The target is Immunity protein 26 from Actinomycetes, or possibly one domain of it: MTDLIREGRLFRVSGFIPSHRQLFLISEATFENGTTTTVEVYIGHVELMFLKPYYRNGLHIRRATAEEFDVLSERHGIPAEDAAHTWMLERDGGSFVVGGKPSWREAEYEVTGERKSLYDPREPWPPDFPAHWGQIG

The starting nanobody, numbered sequentially along its chain: QVQLQESGGGLVQPGGSLRLSCAASGFTVGSYGMSWVRQAPGEGREWVSSIFSYSGNTYYADSVKGRFTIARDNVKNTLYLLMDSLKSDDTAVYYCARWDLRTSETSWGQGTQVTVSS

In silico complex, binder last:
């Protein structure tokens, strides 16, 4: 299983679109560290989420362990079949999402430019500019 | 191996000009986002300017807009910072940086000292 690890940079919740229960998180370039790219994280088909508005130490997205899921399931009433769809967002924090497999996209772009997001459905993916992307797992 | 070597710093009077160079080896300058970052004694790092790999778009901190210009020369494989109208507040060590989006790592040069003093 491949975790999504982007520590050392600030992420924030950038939006939630109800029509397909789509959650987005974003980390804009941190220019003082020489970083020129923006990273976006997407999770679709969200059934449950417990989030902080900001992740100042970054993200570590991984499948919940059996022990973690048991605690979350008891606390929040999560069905046992959702163990495989329960994603922790931090190495040692309590944020989690029940939903589709997380993916990420990274490229040089301005949030205030014509492209609003790397997940803009009006634009083809992959793009004709340098980009890097993947999904957990 | 990725290497970045800054040069062109020195002592200059207020209002003067300098051109910093960052000679790159082990990669092609035009293929990566590149930045200039400076650090004054006793302070944290301050971002100065960046240039994007694909678009070539340039960005500047408010403190240097209109006075500094970032540029690259893909033939010489060198990044430049053209500094005009220098002020005492520009005194710092200036570092060249390369961002590698595939590894999420920044490569840094050793820095070049700029001192603006009468």
């Amino acid at each position: 299983m491949t975790d999504l690890i982007r520590e050392g940079r600030l992420f924030r919740v950038s939006g939630f679109i109800p029509s397909h229960r789509q959650l987005f998180l974003i980390s804009e370039a941190t220019f003082e560290n020489g970083t020129t790219t923006t990273v976006e994280v997407y999770i679709g088909h969200v059934e449950l989420m417990f989030l902080k508005p900001y992740y100042r130490n970054g993200l570590h997205i991984r499948r919940a362990t059996a022990e973690e899921f048991d605690v979350l399931s008891e606390r929040h009433g999560i069905p046992a079949e959702d163990a495989a769809h329960t994603w922790m967002l931090e190495r040692d924090g309590g944020s989690f999402v029940v939903g589709g497999k997380p993916s990420w996209r990274e490229a040089e772009y301005e949030v205030t430019g014509e492209r609003k997001s790397l997940y803009d459905p009006r634009e083809p993916w992959p793009p004709d500019f340098p980009a890097h992307w993947g999904q957990i797992g | 191996q990725v290497q970045l070597q800054e040069s062109g710093g020195g002592l200059v009077q207020p209002g003067g000009s300098l051109r910093l160079s960052c000679a790159a080896s082990g990669f092609t300058v035009g293929s990566y986002g590149m930045s200039w970052v400076r650090q004054a004694p006793g302070e944290g790092r301050e971002w100065v300017s960046s240039i994007f790999s694909y678009s070539g778009n340039t960005y500047y901190a408010d403190s240097v807009k209109g006075r500094f210009t970032i540029a690259r020369d893909n033939v010489k494989n060198t990044l430049y910072l053209l500094m005009d109208s220098l002020k005492s507040d520009d005194t710092a060590v200036y570092y060249c940086a390369r961002w590698d989006l595939r590894t999420s790592e920044t490569s840094w040069g050793q820095g070049t000292q700029v001192t603006v003093s009468s």

Every structure and binding outcome here is computed rather than measured.

Round 1 makes the binder replacements Y54R, W99Y and L101I. In CDR2, Y54 rests on target F129 and P130 and makes a backbone hydrogen bond to E108. In CDR3, W99 covers target T35 to T37, while L101 meets target T37, E106, A131 and H132. Can these replacements be regarded as beneficial?

Result: Yes, predicted binding improves, and this becomes the working design. R54 forms a salt bridge with target D128, Y99 hydrogen-bonds to target E106, and I101 keeps leucine's contacts. Giving two acidic residues polar partners may explain the gain, though no single replacement can take the credit.

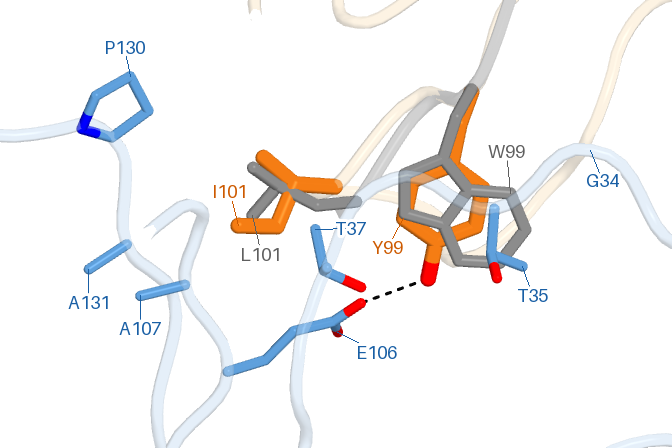
L101I and W99Y near target T37, E106 and A131, with old side chains gray, new ones orange and target residues blue. Here and below, any dashes link polar atoms that lie close in one sampled model; a bond that most other predictions lack is treated as absent in the text.

Round 2 tries G33S, R102L and S104E. The backbone of G33, in CDR1, bonds to target E108. In CDR3, R102 grazes target H132 and S104 hydrogen-bonds to target R6. Is the trio tolerated without loss of affinity?

Result: No, predicted affinity drops, and the working design stays. S33 contacts target T36 and E108, and L102 remains peripheral. E104 gains a salt bridge with target R6 but sits near target E106, where repulsion may outweigh that gain.

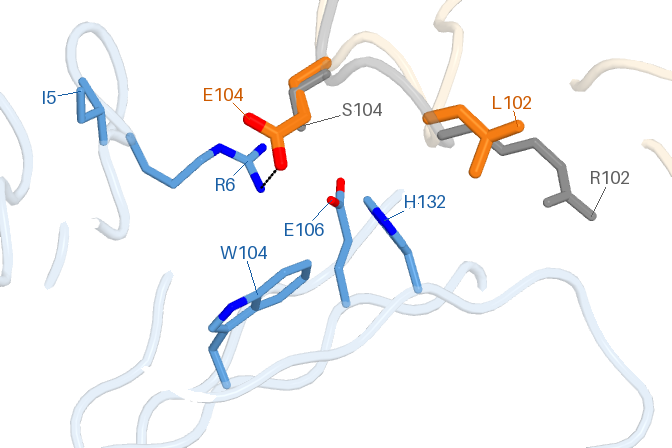
S104E and R102L near target R6, E106 and H132.

Round 3 pairs G33S with R102K, again changing the glycine bonded to target E108 and the arginine skimming target H132. Does this make the nanobody bind better?

Result: Yes, predicted binding goes up, and both are carried forward. S33 lies against target T36 and bonds to E108, although binder S53 loses its bonds there. K102 hardly engages, while Y99 gains a bond to target R9. The contrast suggests that round 2 suffered from its choices at 102 or 104, which made CDR3 more negative.

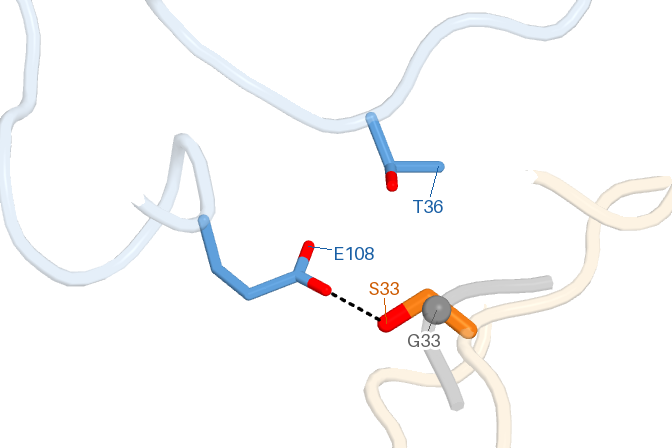
G33S beside target T36 and E108.

Round 4 tests F52M, R54S and S104R. In CDR2, F52 contacts target F31, E108 and E110, and R54 reaches target P130 and the D128 backbone. S104 bonds to target R6. Does this set benefit target engagement?

Result: No, predicted binding is about the same, so the working design stands. M52 keeps two of its partners, and S54 bonds to target E108. R104 bonds to the backbone of target I5 but approaches the positive R6. Gains and losses plausibly cancel.

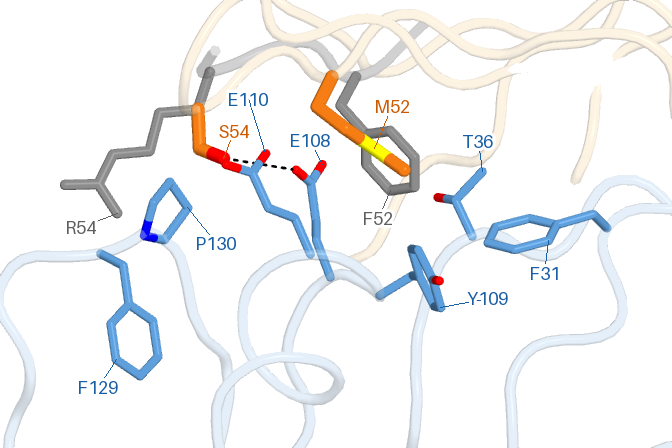
F52M and R54S near target F31, E108, E110 and P130.

Round 5 combines R54S, N57G and Y99W. R54 meets target D128 and P130, N57 in CDR2 bonds to target E110, and Y99 bonds to target R9 and E106. Does affinity survive these replacements?

Result: No, predicted affinity falls sharply, with no reliable placement on the target, and the variant is dropped. S54 and W99 each appeared in designs that docked, which casts suspicion on N57G or the combination.

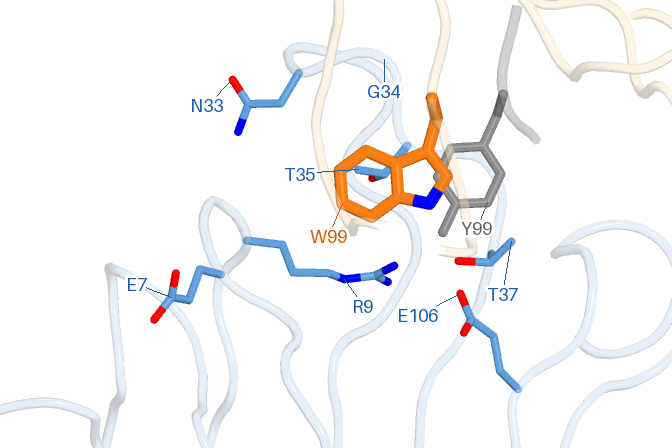
Y99W among target R9, T35, T37 and E106.

Round 6 introduces S35Y and R54Y. S35, in CDR1, only brushes target T36, while R54 bonds to the backbone of target D128 and leans on P130. Do two tyrosines make a better binder?

Result: No, it is predicted to bind worse, and the pair is set aside. Y54 spreads over target D128 to P130 without arginine's hydrogen bond, and Y35 finds little contact. Y99 loses target R9 and T35, so the added bulk may fit poorly in this setting.

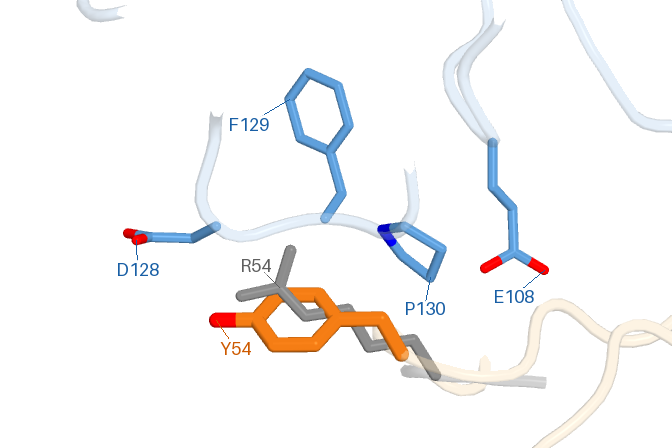
R54Y beside target D128, F129 and P130.

Round 7 makes Y59F, I101R and T106F. Y59, in CDR2, hydrogen-bonds to target E110. In CDR3, I101 nestles among target T37, E106, A107, A131 and H132, and T106 touches target G34. Can this be counted as beneficial?

Result: No, the prediction is far worse, with no dependable pose, and nothing is kept. Phenylalanine lacks tyrosine's bonding hydroxyl, and arginine may be too long and polar for isoleucine's niche, but the effects cannot be separated.

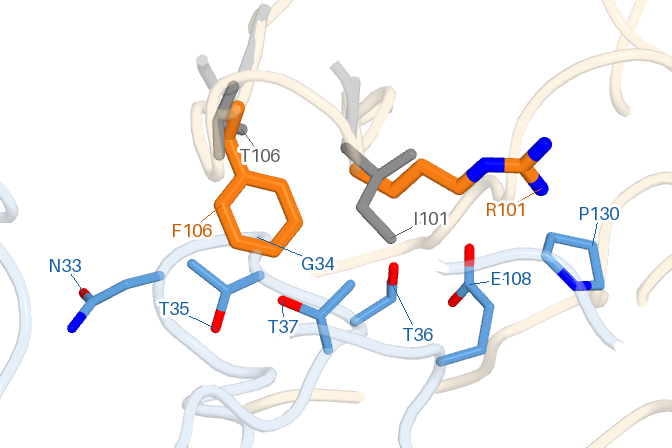
I101R and T106F laid onto the earlier design's pose, near target G34, T37 and P130.

Round 8 tries R54Q, Y59H and T106Y. The outgoing residues contact target D128 and P130, target E110, and target G34, respectively. Are the replacements tolerated?

Result: No, much of the predicted affinity is lost, the pose is uncertain, and the working design holds. As in round 7, position 59 changes and 106 gains a ring, so either could be a shared cause.

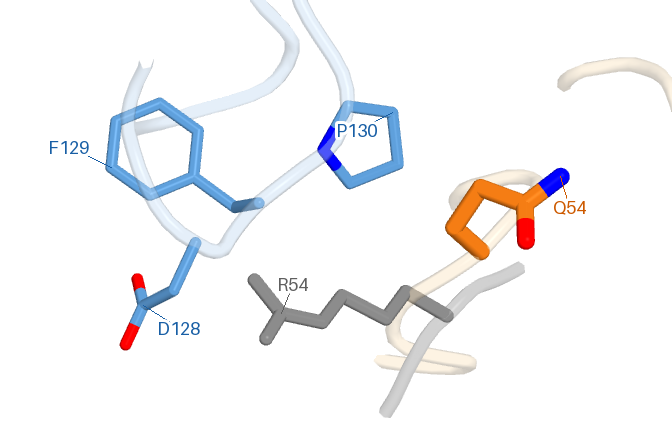
R54Q near target D128, F129 and P130.

Round 9 brings S50N, S104E and T106E. S50, in CDR2, lightly touches target F31, S104 bonds to target R6, and T106 sits against target G34. Does binding go up?

Result: No, modelled binding is much worse, with no convincing complex, and the set is discarded. Two extra negative charges may be unwelcome on this acidic surface, though N50 could also contribute.

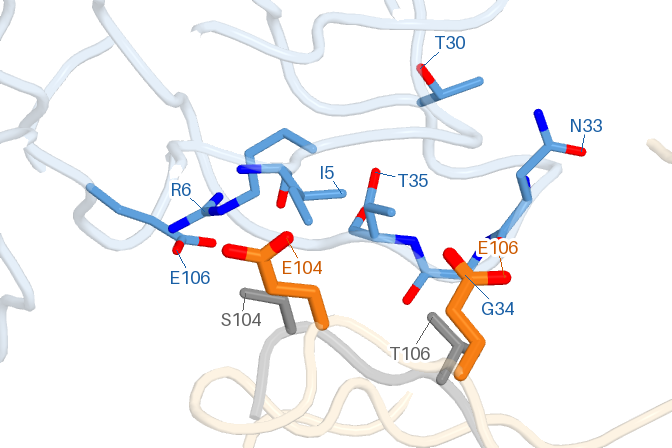
S104E and T106E laid onto the earlier design's pose, near target R6, G34 and E106.

Round 10 combines S33G, S35Y and R54Y. S33 contacts target T36 and E108, S35 grazes target T36, and R54 meets target D128 and P130. Is this combination beneficial?

Result: Yes, predicted binding improves, and this is the new working design. The pose shifts: G33 and Y54 both make backbone bonds to target E108, and the Y54 ring covers target D128 to P130. Y35 and S50 engage target T35, while framework W47 gains target T30 and G34.

Only glycine at 33 distinguishes this variant from round 6, so it makes the difference alongside these tyrosines. Having no side chain, it probably lets the loops settle where both rings fit.

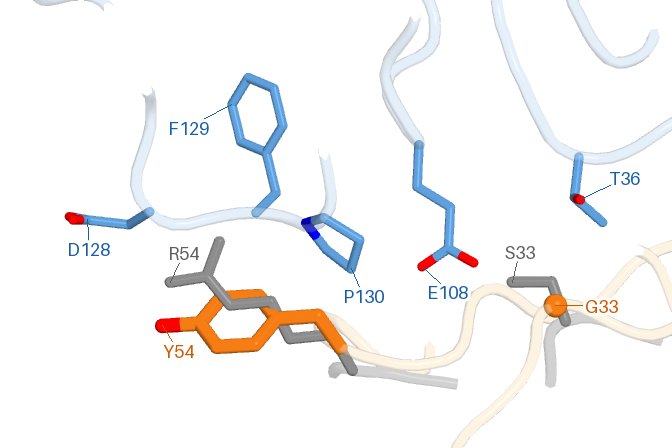
R54Y and S33G near target T36, E108 and F129.

Round 11 tests M34F, S50N and I101L. M34, in CDR1, scarcely reaches target T36, S50 bonds to the backbone of target T35, and I101 sits between target T37 and H132. Is affinity preserved?

Result: No, predicted affinity drops steeply, no clear pose emerges, and all three are rejected. Leucine fit at 101 in the starting design, so likelier causes are a disturbed bond at 50 or a loop reshaped by F34.

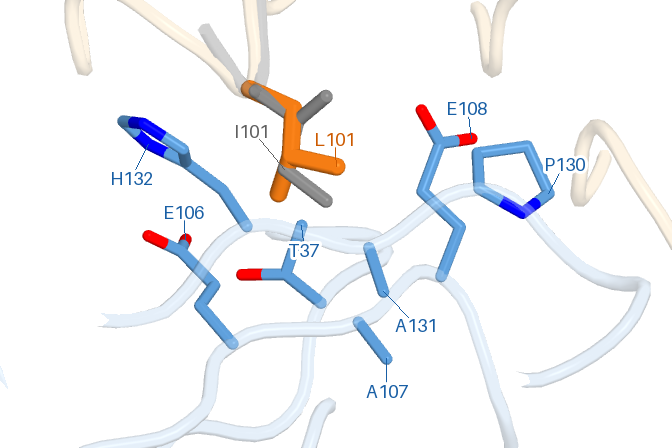
I101L among target T37, E106, A131 and H132.

Round 12 pairs M34Q with Y99N. M34 has only a glancing contact with target T36, whereas Y99 lies on target T37 and bonds to E106. Do these amides improve binding?

Result: No, binding is predicted to be far weaker, without a trustworthy pose, and neither is kept. Asparagine may be too short to stand in for tyrosine, and glutamine could unsettle a position that usually faces the nanobody's core.

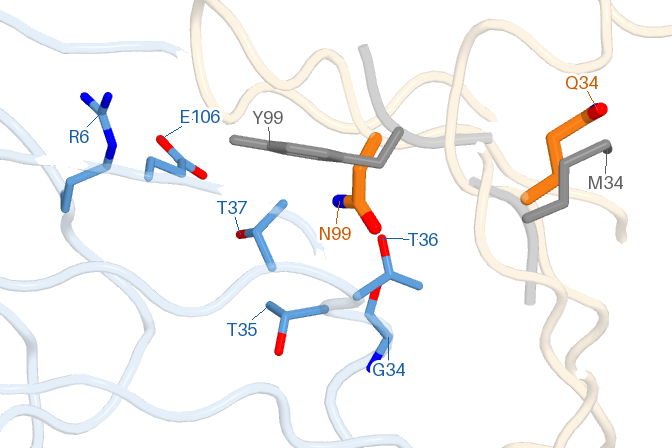
Y99N and M34Q near target T36, T37 and E106.

Round 13 replaces three tyrosines through Y54R, Y59T and Y99L. Y54 covers target D128 to P130, Y59 contacts target T30, F31 and E110, and Y99 bonds to target E106. Does engagement benefit?

Result: No, the computed effect is strongly detrimental, leaving the placement unresolved and the working design unchanged. Arginine served at 54 earlier, so losing the rings at 59 and 99 may matter more.

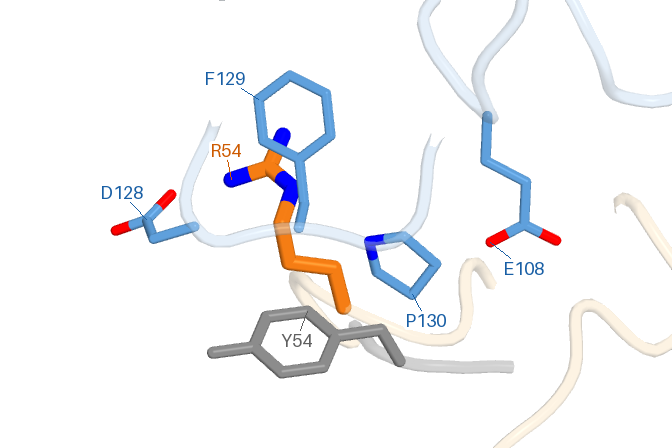
Y54R beside target E108, D128 and P130.

Round 14 alters CDR2 with S50G, S53D and Y54H. S50 bonds to target T35, while S53 and Y54 both bond to target E108. Can the loop tolerate this?

Result: No, expected affinity is much lower, no pose is credible, and the variant is left behind. Aspartate would put a negative charge beside target E108, and glycine removes the hydroxyl at 50. Either could hurt, as could the smaller ring at 54.

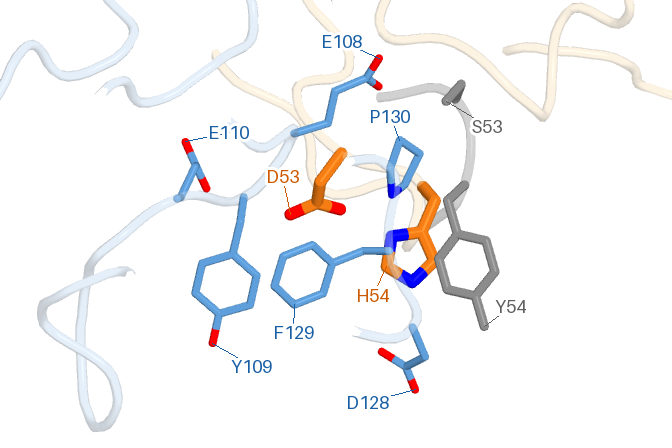
Y54H and S53D near target E108, D128 and F129.

Round 15 makes Y59I and I101V. Y59 rests on target T30, F31 and E110, and I101 spans target T37, E106, A107, A131 and H132. Do smaller side chains bind better?

Result: No, predicted binding is far worse, and the working design stays. I59 makes only faint contacts. V101 touches target E106, E108 and A131 but loses T37, A107 and H132. Both replacements are hydrophobic, so the likely problem is reach and shape.

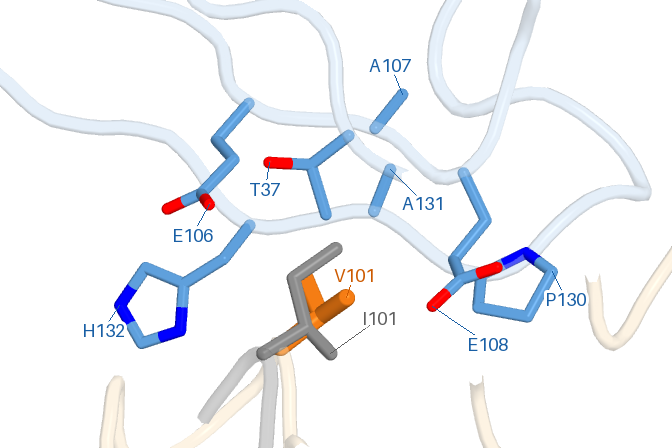
I101V among target T37, E106, A131 and H132.

Round 16 removes three hydroxyls with S53G, Y54F and Y99F. S53 bonds to target E108, Y54 lies across target D128 to P130, and Y99 bonds to target E106. Is that tolerated without loss of affinity?

Result: No, the predicted loss is large, with no settled pose, and the set is dropped. Both rings survive, which points to missing hydrogen bonds or a loop loosened by glycine.

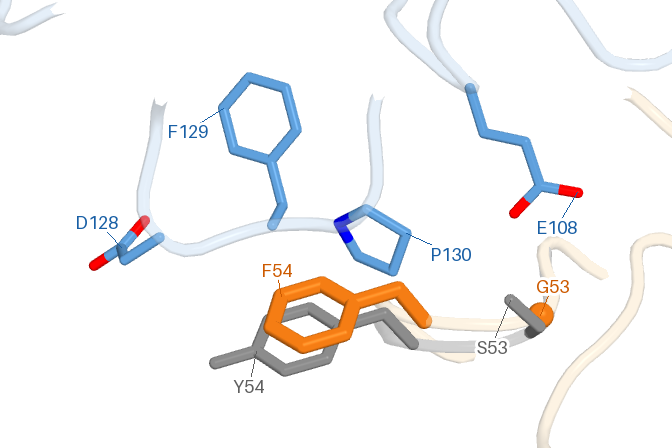
Y54F and S53G near target E108, F129 and P130.

Round 17 tries F52N and I101D. F52 contacts target T30, T36, E108 and Y109, and I101 occupies the niche bordered by target E106 and A131. Do polar side chains here improve binding?

Result: No, modelled binding is much weaker, the complex is uncertain, and neither is adopted. Both remove hydrophobic surface, and D101 would probably repel target E106.

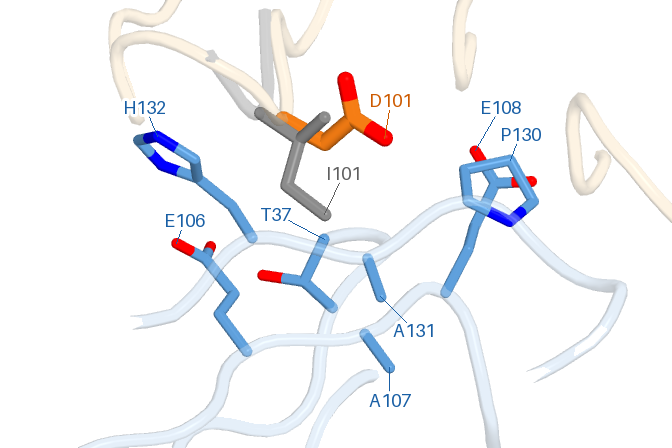
I101D among target T37, E106, E108 and A131.

The best design overall comes from round 10: QVQLQESGGGLVQPGGSLRLSCAASGFTVGSYGMYWVRQAPGEGREWVSSIFSYSGNTYYADSVKGRFTIARDNVKNTLYLLMDSLKSDDTAVYYCARYDIKTSETSWGQGTQVTVSS

It differs from the start by S35Y, W99Y, L101I and R102K. It is predicted to bind far better, with moderate confidence in the modelled interface.

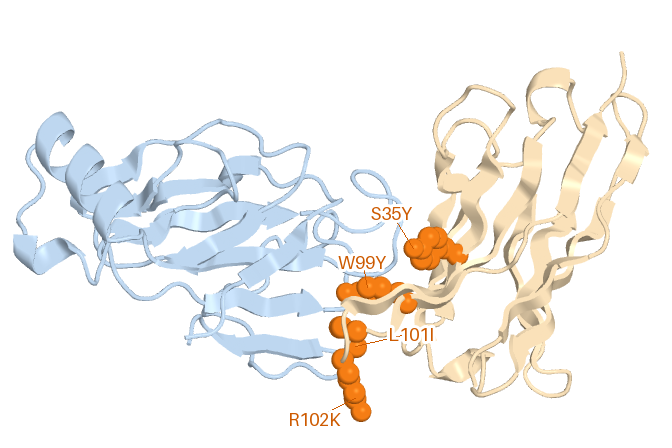
The final complex, with the target pale blue, the binder pale orange and side chains that differ from the start as orange spheres.

The predictions favor a binder that offers this target's acidic residues hydrogen bonds and covers the neighboring loops with aromatic rings. Target E108 is the hub, held by binder G33, S53 and Y54, while Y99 bonds to target E106. Binder Y35, W47, F52 and Y59 cover the target loop from T30 to T36, and Y54 covers target D128 to P130. Isoleucine at 101 suits the niche beside target A131 and H132, and small serines at 50 and 104 supply bonds to target T35 and R6.

The predictions disfavor added acids at binder positions 53, 101, 104 and 106, smaller side chains at 59, 99 and 101, and rings at 106, although each was tested only alongside other replacements. They also favor choosing neighbors together: the tyrosine pair at 35 and 54 improves predicted binding with glycine at 33, and worsens it with serine there.